# Mutating a nanobody against a RimI-like acetylase

Target, a ribosomal protein S18 acetylase RimI-like enzyme from Alphaproteobacteria (possibly one domain of it): MSQNVVGIDGMIELVVEASAPVAGCSNVEISTLYVQPRHQGSGKGVALLQAGLVHARSSGHAGVWLAVNAENHGAVAFYERQAFQKAGETNYEIEDQRYLNSVMRRNL

Starting binder, a 123-residue nanobody (VHH): QVQLQESGGGLVQAGGSLRLSCTASGRTLRNGLMGWFRQAPGKEREFVATVFMLLGITDYADSVKGRFTISRDNAKNTVYLQMNSLKPEDTAVYYCAAIPRVGPELPYRFDYWGQGTQVTVSS

Predicted complex (target, then binder):
Amino acid sequence: MSQNVVGIDGMIELVVEASAPVAGCSNVEISTLYVQPRHQGSGKGVALLQAGLVHARSSGHAGVWLAVNAENHGAVAFYERQAFQKAGETNYEIEDQRYLNSVMRRNL
Amino acid sequence: QVQLQESGGGLVQAGGSLRLSCTASGRTLRNGLMGWFRQAPGKEREFVATVFMLLGITDYADSVKGRFTISRDNAKNTVYLQMNSLKPEDTAVYYCAAIPRVGPELPYRFDYWGQGTQVTVSS
């Protein structure tokens, strides 16, 4: 079940009852964090993320998780600055290509 | 994999209009981001417009705001760029670009690009 927080210039999507591919995570996934391209680097990503976290906490959830490409060091750093921790790694397969994802989590 | 096919470029007089099309094949882009960039000779490629396919949220470069309109047809995996009130400075190769699925990653990069279509605006 998806729960979206939509702003004028972006969107964050939370999926409840979404089991993580590694142990130690809640069942709430951040599946999408969209910010208009001209607003990237302006703090709107942080603002949307914080709004989504507040929404999840007020809905009674204990934590969230997400998966990003492990080689996307900018994305990993962004979430670490937002108090996410690495919880494990998983392989994501599209066609015959494998991509290593870092699973990250945060308690609420 | 996603392949992007542009069409609609050409030569037009200043003040005129053109409509560009870009069709994606290979996979559905419902949660994707599609858009247009342009590159004039001797300049870096610059952002023109995007649309988030799920919600239809648009973004525009300031230099084209009010003159260009991006729209989408999810059933056809197609985006359009309606270019009105064209100026000689709009002359460039216009590239369609796509992110098939917008995830939680920021900053994100456009991974798929079309071959480009030439737009020339004469004075």
């Amino acid at each position: 079940m998806s729960q979206n927080v939509v702003g004028i210039d972006g969107m964050i999507e939370l999926v409840v009852e979404a089991s993580a591919p590694v142990a130690g995570c809640s069942n709430v996934e951040i599946s999408t964090l969209y910010v208009q391209p001209r607003h990237q680097g302006s703090g709107k990503g942080v603002a949307l993320l914080q709004a989504g976290l507040v929404h999840a906490r007020s809905s009674g959830h204990a934590g969230v998780w997400l998966a990003v490409n492990a080689e996307n060091h900018g994305a990993v750093a962004f979430y670490e600055r937002q108090a996410f921790q690495k919880a494990g790694e998983t392989n994501y397969e599209i066609e015959d290509q494998r991509y290593l994802n870092s699973v990250m989590r945060r308690n609420l | 994999q996603v392949q992007l096919q542009e069409s609609g470029g050409g030569l037009v007089q200043a003040g005129g209009s053109l409509r560009l099309s870009c069709t994606a094949s290979g996979r559905t882009l419902r949660n994707g981001l599609m858009g247009w960039f342009r590159q004039a000779p001797g300049k870096e490629r610059e952002f023109v417009a995007t649309v988030f396919m799920l919600l239809g949220i648009t973004d525009y470069a300031d230099s084209v705001k009010g003159r260009f309109t991006i729209s989408r047809d999810n059933a056809k995996n197609t985006v359009y760029l309606q270019m009105n009130s064209l100026k000689p400075e709009d002359t460039a190769v216009y590239y369609c670009a796509a992110i098939p699925r917008v995830g939680p990653e920021l900053p994100y990069r456009f991974d798929y690009w079309g071959q480009g279509t030439q737009v020339t605006v004469s004075s």

Numbering runs sequentially along each chain, without an antibody scheme. The site centres on the target strand carrying Thr32 to Val35 and continues through Gln36, Pro37, Arg38 and Gln40. The binder's CDR3 lies along this strand and reaches target Asn69, Asn72, Ala75 and Tyr79, while CDR2 covers target Met11 and Tyr34 and pairs with Arg38.

All structures and binding changes here are computed, and none has been measured. Each design is compared with the reference, the best design up to that point, beginning with the starting binder.

## 1. L33A

With L33A, binding is expected to increase relative to the reference. Binder Leu33, in CDR1, rests against target Tyr34, which alanine only grazes. Elsewhere, binder Ile57 reaches target Met11, and binder Ile99 and Phe110 replace Thr50 against target Pro37, while some polar contacts with target Arg38 disappear. The smaller side chain may let neighbouring hydrophobic residues settle more closely. L33A is carried forward.

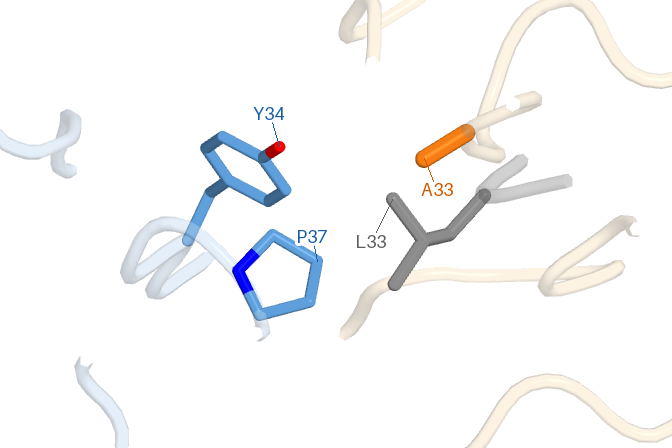
L33A beside target Tyr34 and Pro37, with the old side chain in gray, the new one in orange and target residues in blue. In every panel, a dashed line is a polar contact in that particular model; the text follows the consensus of the predictions, so the two can differ.

## 2. P104T

P104T merits a look because it is predicted to improve binding greatly. Binder Pro104, in CDR3, hydrogen-bonds through its backbone to target Tyr79. Threonine keeps this bond, touches target Ile30 and Tyr79, and adds a hydrogen bond to the backbone of target Ala67. Its methyl and hydroxyl seem to suit a spot that is partly hydrophobic and partly polar. Binder Tyr108 also shifts its hydrogen bond from target Val35 to Leu33. L33A/P104T becomes the reference.

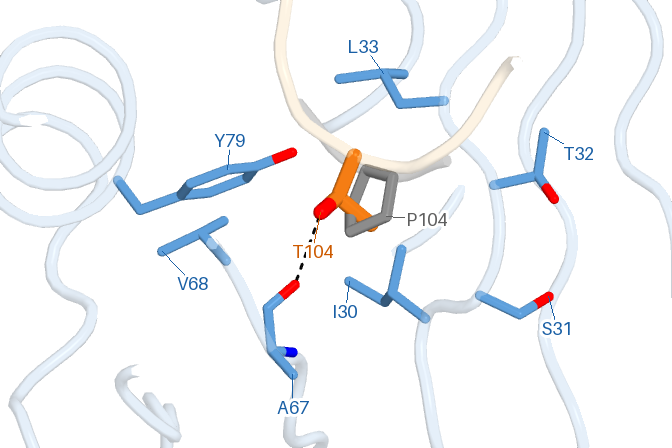
P104T among target residues including Ile30, Ala67 and Tyr79.

## 3. T104D

T104D against the reference gives the reference a large predicted advantage. The variant cannot be placed reliably on the target, so its contacts are unknown. Aspartate plausibly brings a charge near target Ile30 and Tyr79 while lacking the hydroxyl that can donate to the target's Ala67 backbone.

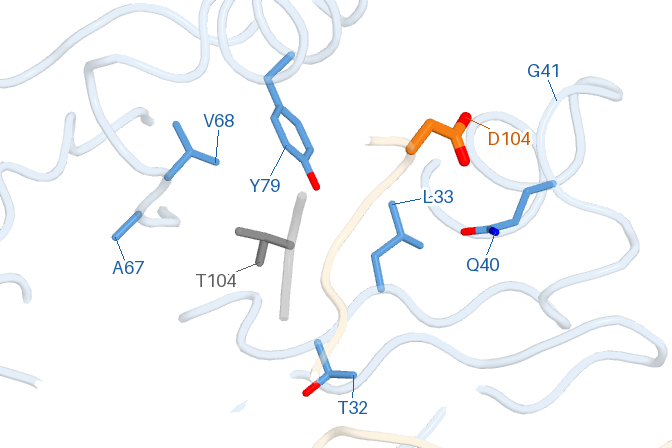
T104D laid onto the earlier design's pose, near target Leu33, Ala67, Val68 and Tyr79.

## 4. F52I

The model suggests that F52I strongly hinders recognition of the target. In CDR2, binder Phe52 spans target Met11 and Tyr34, whereas isoleucine reaches only Tyr34. The backbone hydrogen bond from binder Thr58 to target Gln36 also goes. Hydrophobicity alone appears insufficient without the ring's reach.

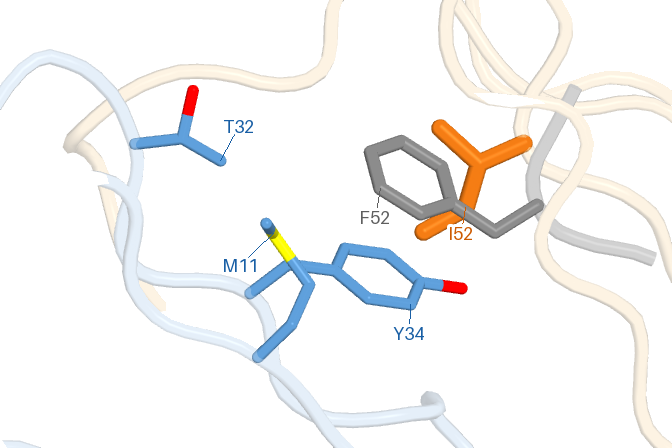
F52I beside target Met11, Thr32 and Tyr34.

## 5. T104M

Within the binder, T104M sharply decreases predicted affinity. Methionine extends the contacts to target Thr32, Leu33 and Leu66 but gives up the hydrogen bond to target Ala67. Binder Gly103 also loses its backbone pairing with target Leu33, and binder Phe52 leaves target Met11. The extra bulk probably displaces the loop at a cost that added contact cannot repay.

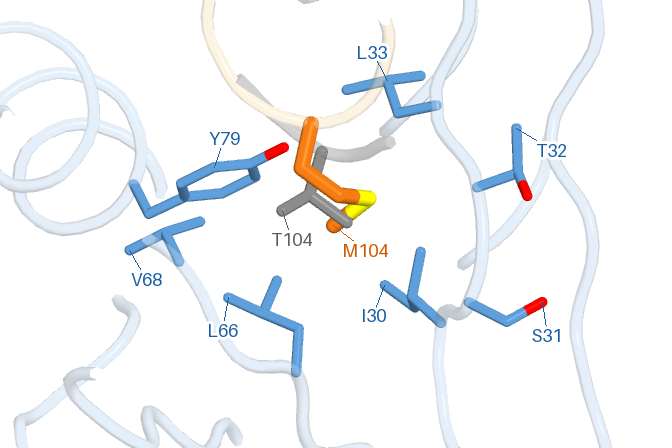
T104M among target residues including Ile30, Thr32, Leu33, Leu66 and Tyr79.

## 6. R27S

With R27S, binding is expected to stay about level with the reference. Binder Arg27, in CDR1, forms a salt bridge with target Glu95, while serine makes no lasting contact. The bridge seems to contribute little, as is common for ion pairs exposed to water. The reference keeps Arg27.

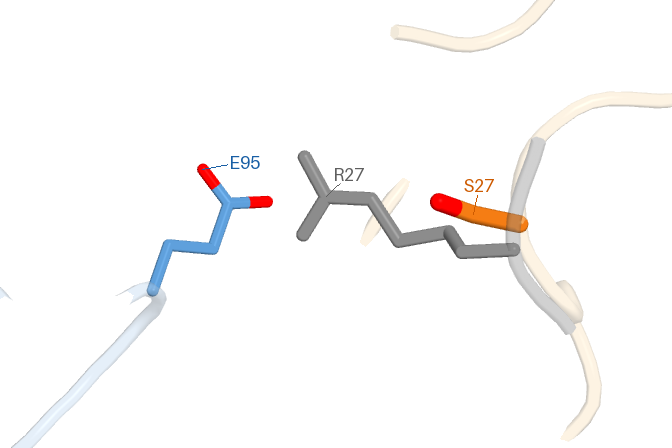
R27S near target Glu95.

## 7. T58F

T58F is of interest because it leaves predicted binding essentially unchanged. Binder position 58, in CDR2, hydrogen-bonds to target Gln36 through its backbone, which phenylalanine does as well as threonine. The ring finds no partner on the target, and the mutation is not kept.

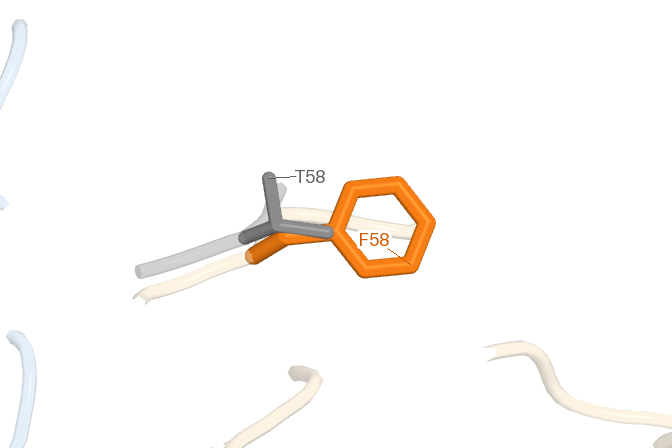
T58F, with no target residue close enough to be drawn.

## 8. F52V

Between F52V and the reference, the predicted advantage goes to the reference. Like isoleucine, valine holds target Tyr34 but misses Met11, and the bond between binder Thr58 and target Gln36 again disappears. This supports a need for reach at position 52. Binder Arg101 newly touches target Tyr92, but the contacts do not clearly explain why valine costs less than isoleucine.

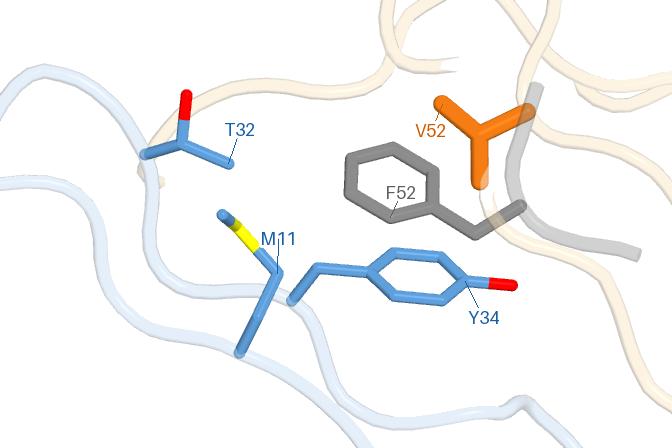
F52V beside target Met11, Thr32 and Tyr34.

## 9. E105F

Modelling suggests that E105F greatly weakens recognition. Binder Glu105, in CDR3, nestles among target Val68, Asn69, Asn72 and Ala75, hydrogen-bonding to the Asn69 backbone and to Asn72. Phenylalanine only brushes this patch and forms neither bond. A rigid, nonpolar ring seems a poor match for these polar groups.

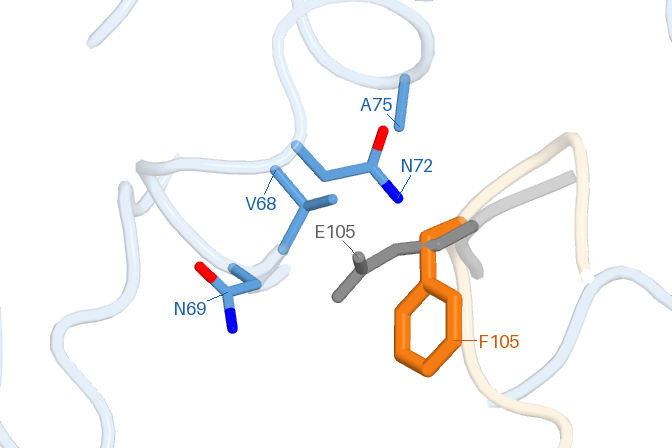
E105F beside target Val68, Asn69, Asn72 and Ala75.

## 10. L106K

L106K lowers the binder's predicted affinity by a wide margin. Binder Leu106, in CDR3, sits against target Leu33 and Val35. With lysine, no dependable binding arrangement emerges. A likely cause is the cost of bringing a charge into this hydrophobic patch.

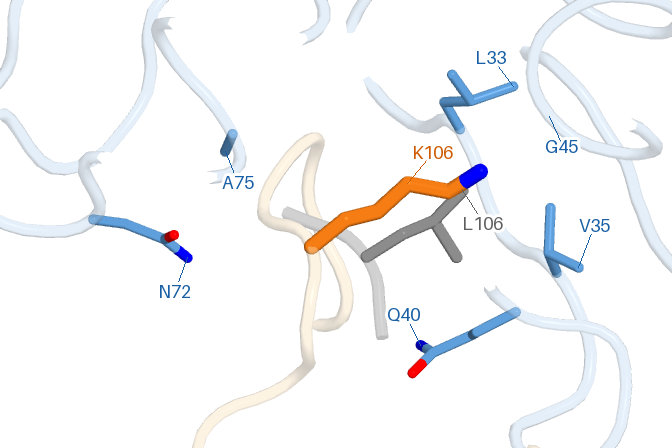
L106K with target residues including Leu33, Val35 and Gln40.

## 11. G103R

Once G103R is introduced, binding is expected to remain about the same. Arginine preserves the backbone pairing of binder Gly103 with target Leu33. It also touches target Tyr92 and hydrogen-bonds to target Asn101 and the Ala67 backbone. These gains may be offset nearby, where binder Thr104 leaves target Ile30, binder Glu105 loses its bond to target Asn72, and binder Tyr108 loosens from target Leu33. The reference keeps glycine.

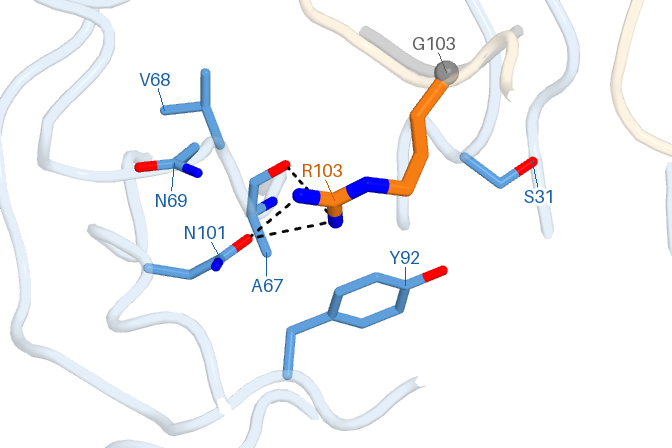
G103R among target residues including Ala67, Tyr92 and Asn101.

## 12. G103L

G103L merits a look because it is predicted to impair binding severely. The binder adopts a different pose, with its Leu103 against target Ile30, Ser31, Thr32 and Val68 and bonded through the backbone to target Tyr79. The pairing with target Leu33 is gone. Since arginine fits, size alone is an unlikely cause; leucine's branched, nonpolar shape may be incompatible with the original loop placement.

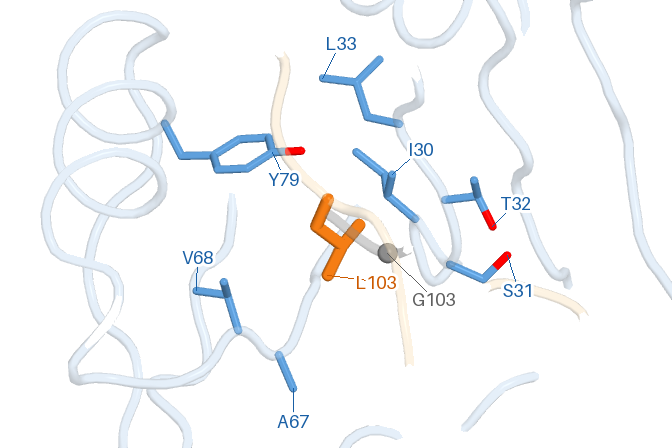
G103L among target residues including Ile30, Thr32, Leu33, Val68 and Tyr79.

## 13. L55V

L55V against the reference comes out in the reference's favor for predicted binding. Both side chains touch target Met11 from CDR2, so the local contacts do not explain the loss. Farther away, binder Glu105 loosens from target Asn72 and Ala75, hinting that the shorter residue shifts how the whole binder sits.

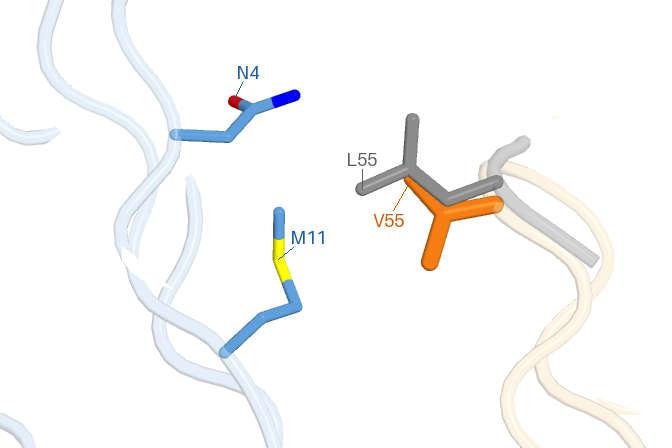
L55V beside target Asn4 and Met11.

## 14. T104F

The model suggests that T104F strongly hinders recognition, and it yields no trustworthy placement of the binder. Phenylalanine is probably too large for threonine's space beside target Ile30 and Tyr79, and its side chain cannot hydrogen-bond to target Ala67. Of the residues tried here, only threonine combines small size with an uncharged hydrogen-bond donor.

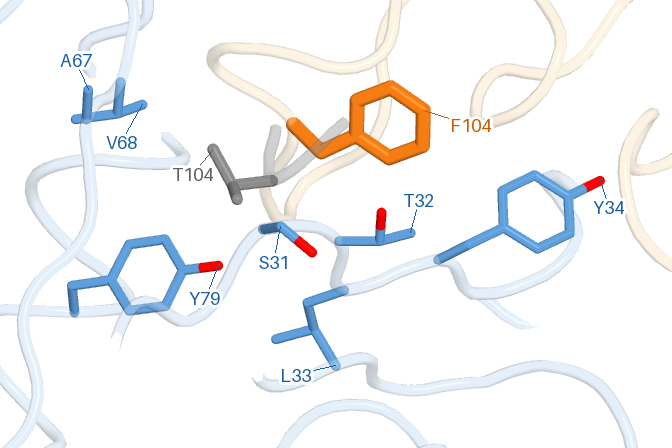
T104F with target residues including Leu33, Ala67, Val68 and Tyr79.

## 15. E105Q

Within the binder, E105Q greatly decreases predicted affinity. Glutamine still touches target Val68 and bonds to the Asn69 backbone, but it draws away from Ala75 and now bonds to Asn72 through its own backbone. Binder Tyr108 also loses hold of target Leu33. Since glutamine nearly matches glutamate in shape, the carboxylate itself appears to matter, perhaps as a stronger hydrogen-bond acceptor.

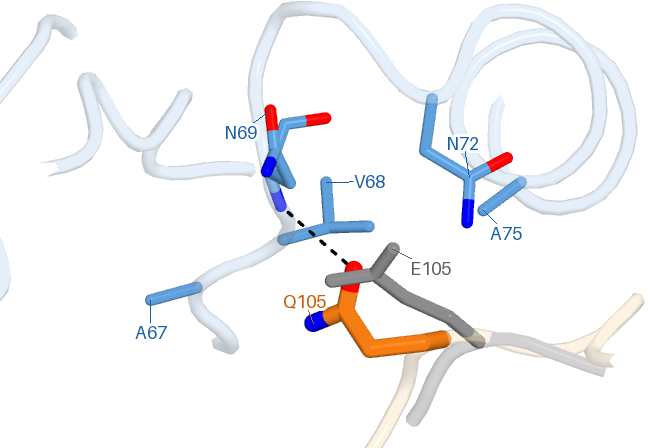
E105Q beside target residues including Val68, Asn69, Asn72 and Ala75.

## 16. L106W

With L106W, binding is expected to decrease relative to the reference. Tryptophan retains target Leu33 and Val35 and extends to Gln40, Gly45 and Ala75. However, binder Thr104 leaves target Ile30, and binder Glu105 leaves target Val68. The hydrophobic ring is better tolerated than lysine but seems to crowd its neighbours out of place.

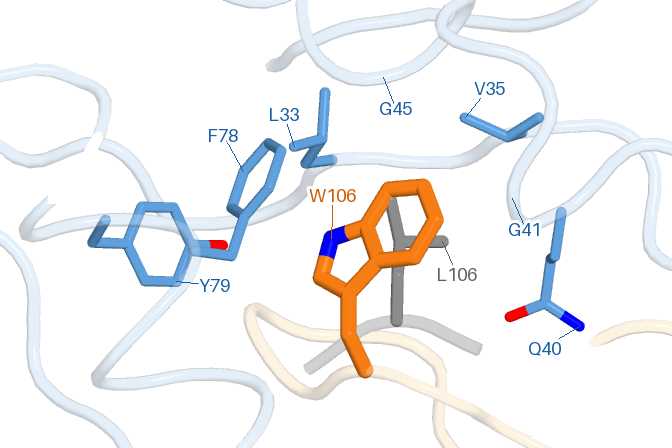
L106W among target residues including Leu33, Val35, Gln40 and Gly45.

## 17. Y108Q

Y108Q is of interest because it is predicted to weaken binding substantially. Binder Tyr108, in CDR3, lies against target Leu33 and Gln40 and hydrogen-bonds to both. Glutamine keeps those bonds but trades the nonpolar contact with Leu33 for one with target Tyr34, and binder Ile99 leaves target Pro37. The aromatic surface apparently supplies something that hydrogen bonds alone do not.

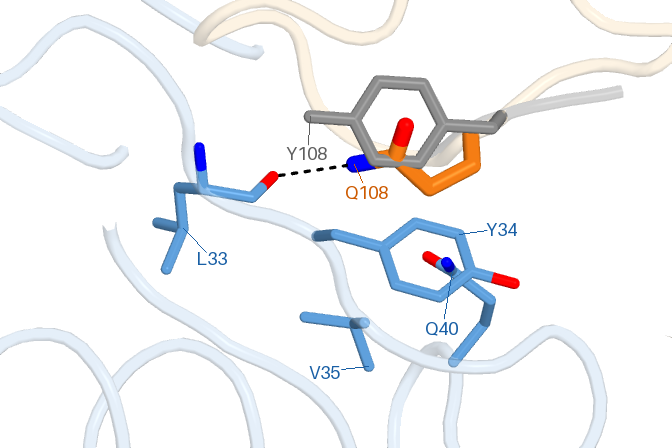
Y108Q beside target Leu33, Tyr34, Val35 and Gln40.

## 18. P107Y

Between P107Y and the reference, the reference has a large predicted advantage. Tyrosine keeps the contact of binder Pro107 with target Gln40 and adds Gly41. Yet binder Ile99, Thr104 and Glu105 slip from target Pro37, Ile30 and Val68, respectively. Proline's rigidity may hold CDR3 in the shape these contacts require.

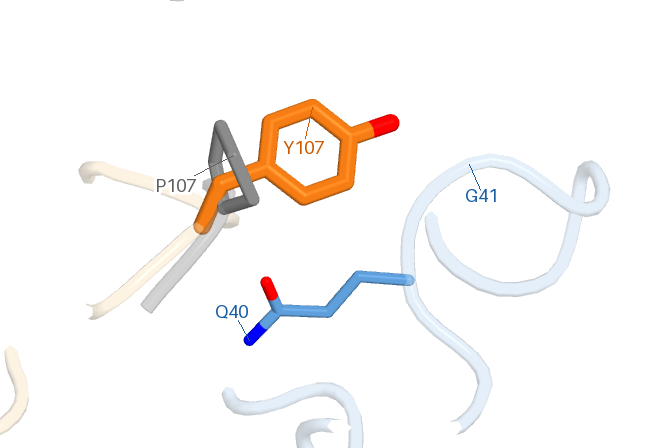
P107Y beside target Gln40 and Gly41.

## The final design and what the target wants

The best design overall is L33A/P104T, with a confidently modelled interface and much better predicted binding than the starting binder.

Final sequence: QVQLQESGGGLVQAGGSLRLSCTASGRTLRNGAMGWFRQAPGKEREFVATVFMLLGITDYADSVKGRFTISRDNAKNTVYLQMNSLKPEDTAVYYCAAIPRVGTELPYRFDYWGQGTQVTVSS

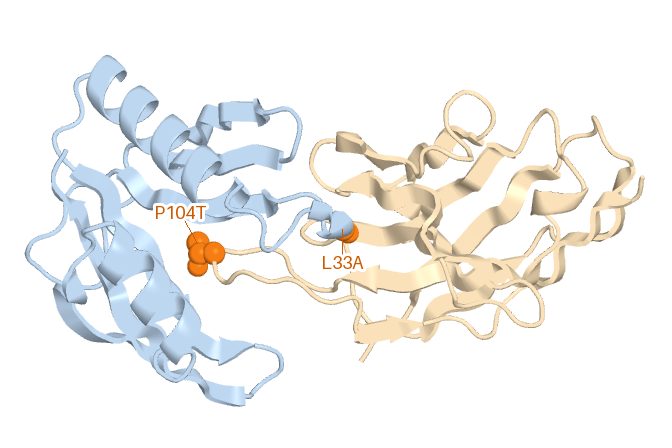
The final complex, with the target in pale blue, the binder in pale orange and the side chains changed by L33A/P104T as orange spheres.

The predictions favor a closely fitted CDR3. Binder position 103 should preserve the backbone pairing with target Leu33, as glycine and arginine do. Position 104 favors threonine, small and able to bond to target Ala67, and position 105 favors glutamate beside target Asn69 and Asn72. A medium hydrophobic residue such as Leu106 suits target Leu33 and Val35, followed by proline at 107 and an aromatic tyrosine at 108.

Outside CDR3, the predictions favor phenylalanine at binder position 52 to span target Met11 and Tyr34, leucine over valine at 55, and alanine over leucine at 33. The side chains at binder positions 27 and 58 appear to matter little, on one substitution each.

The changes to avoid, by these predictions, are charge at binder positions 104 or 106, extra bulk at 104 through 107, leucine at 103, and loss of the carboxylate at 105 or the rings at 52 and 108. Added contact at one residue seems to be of little use when it unseats the rest of the loop.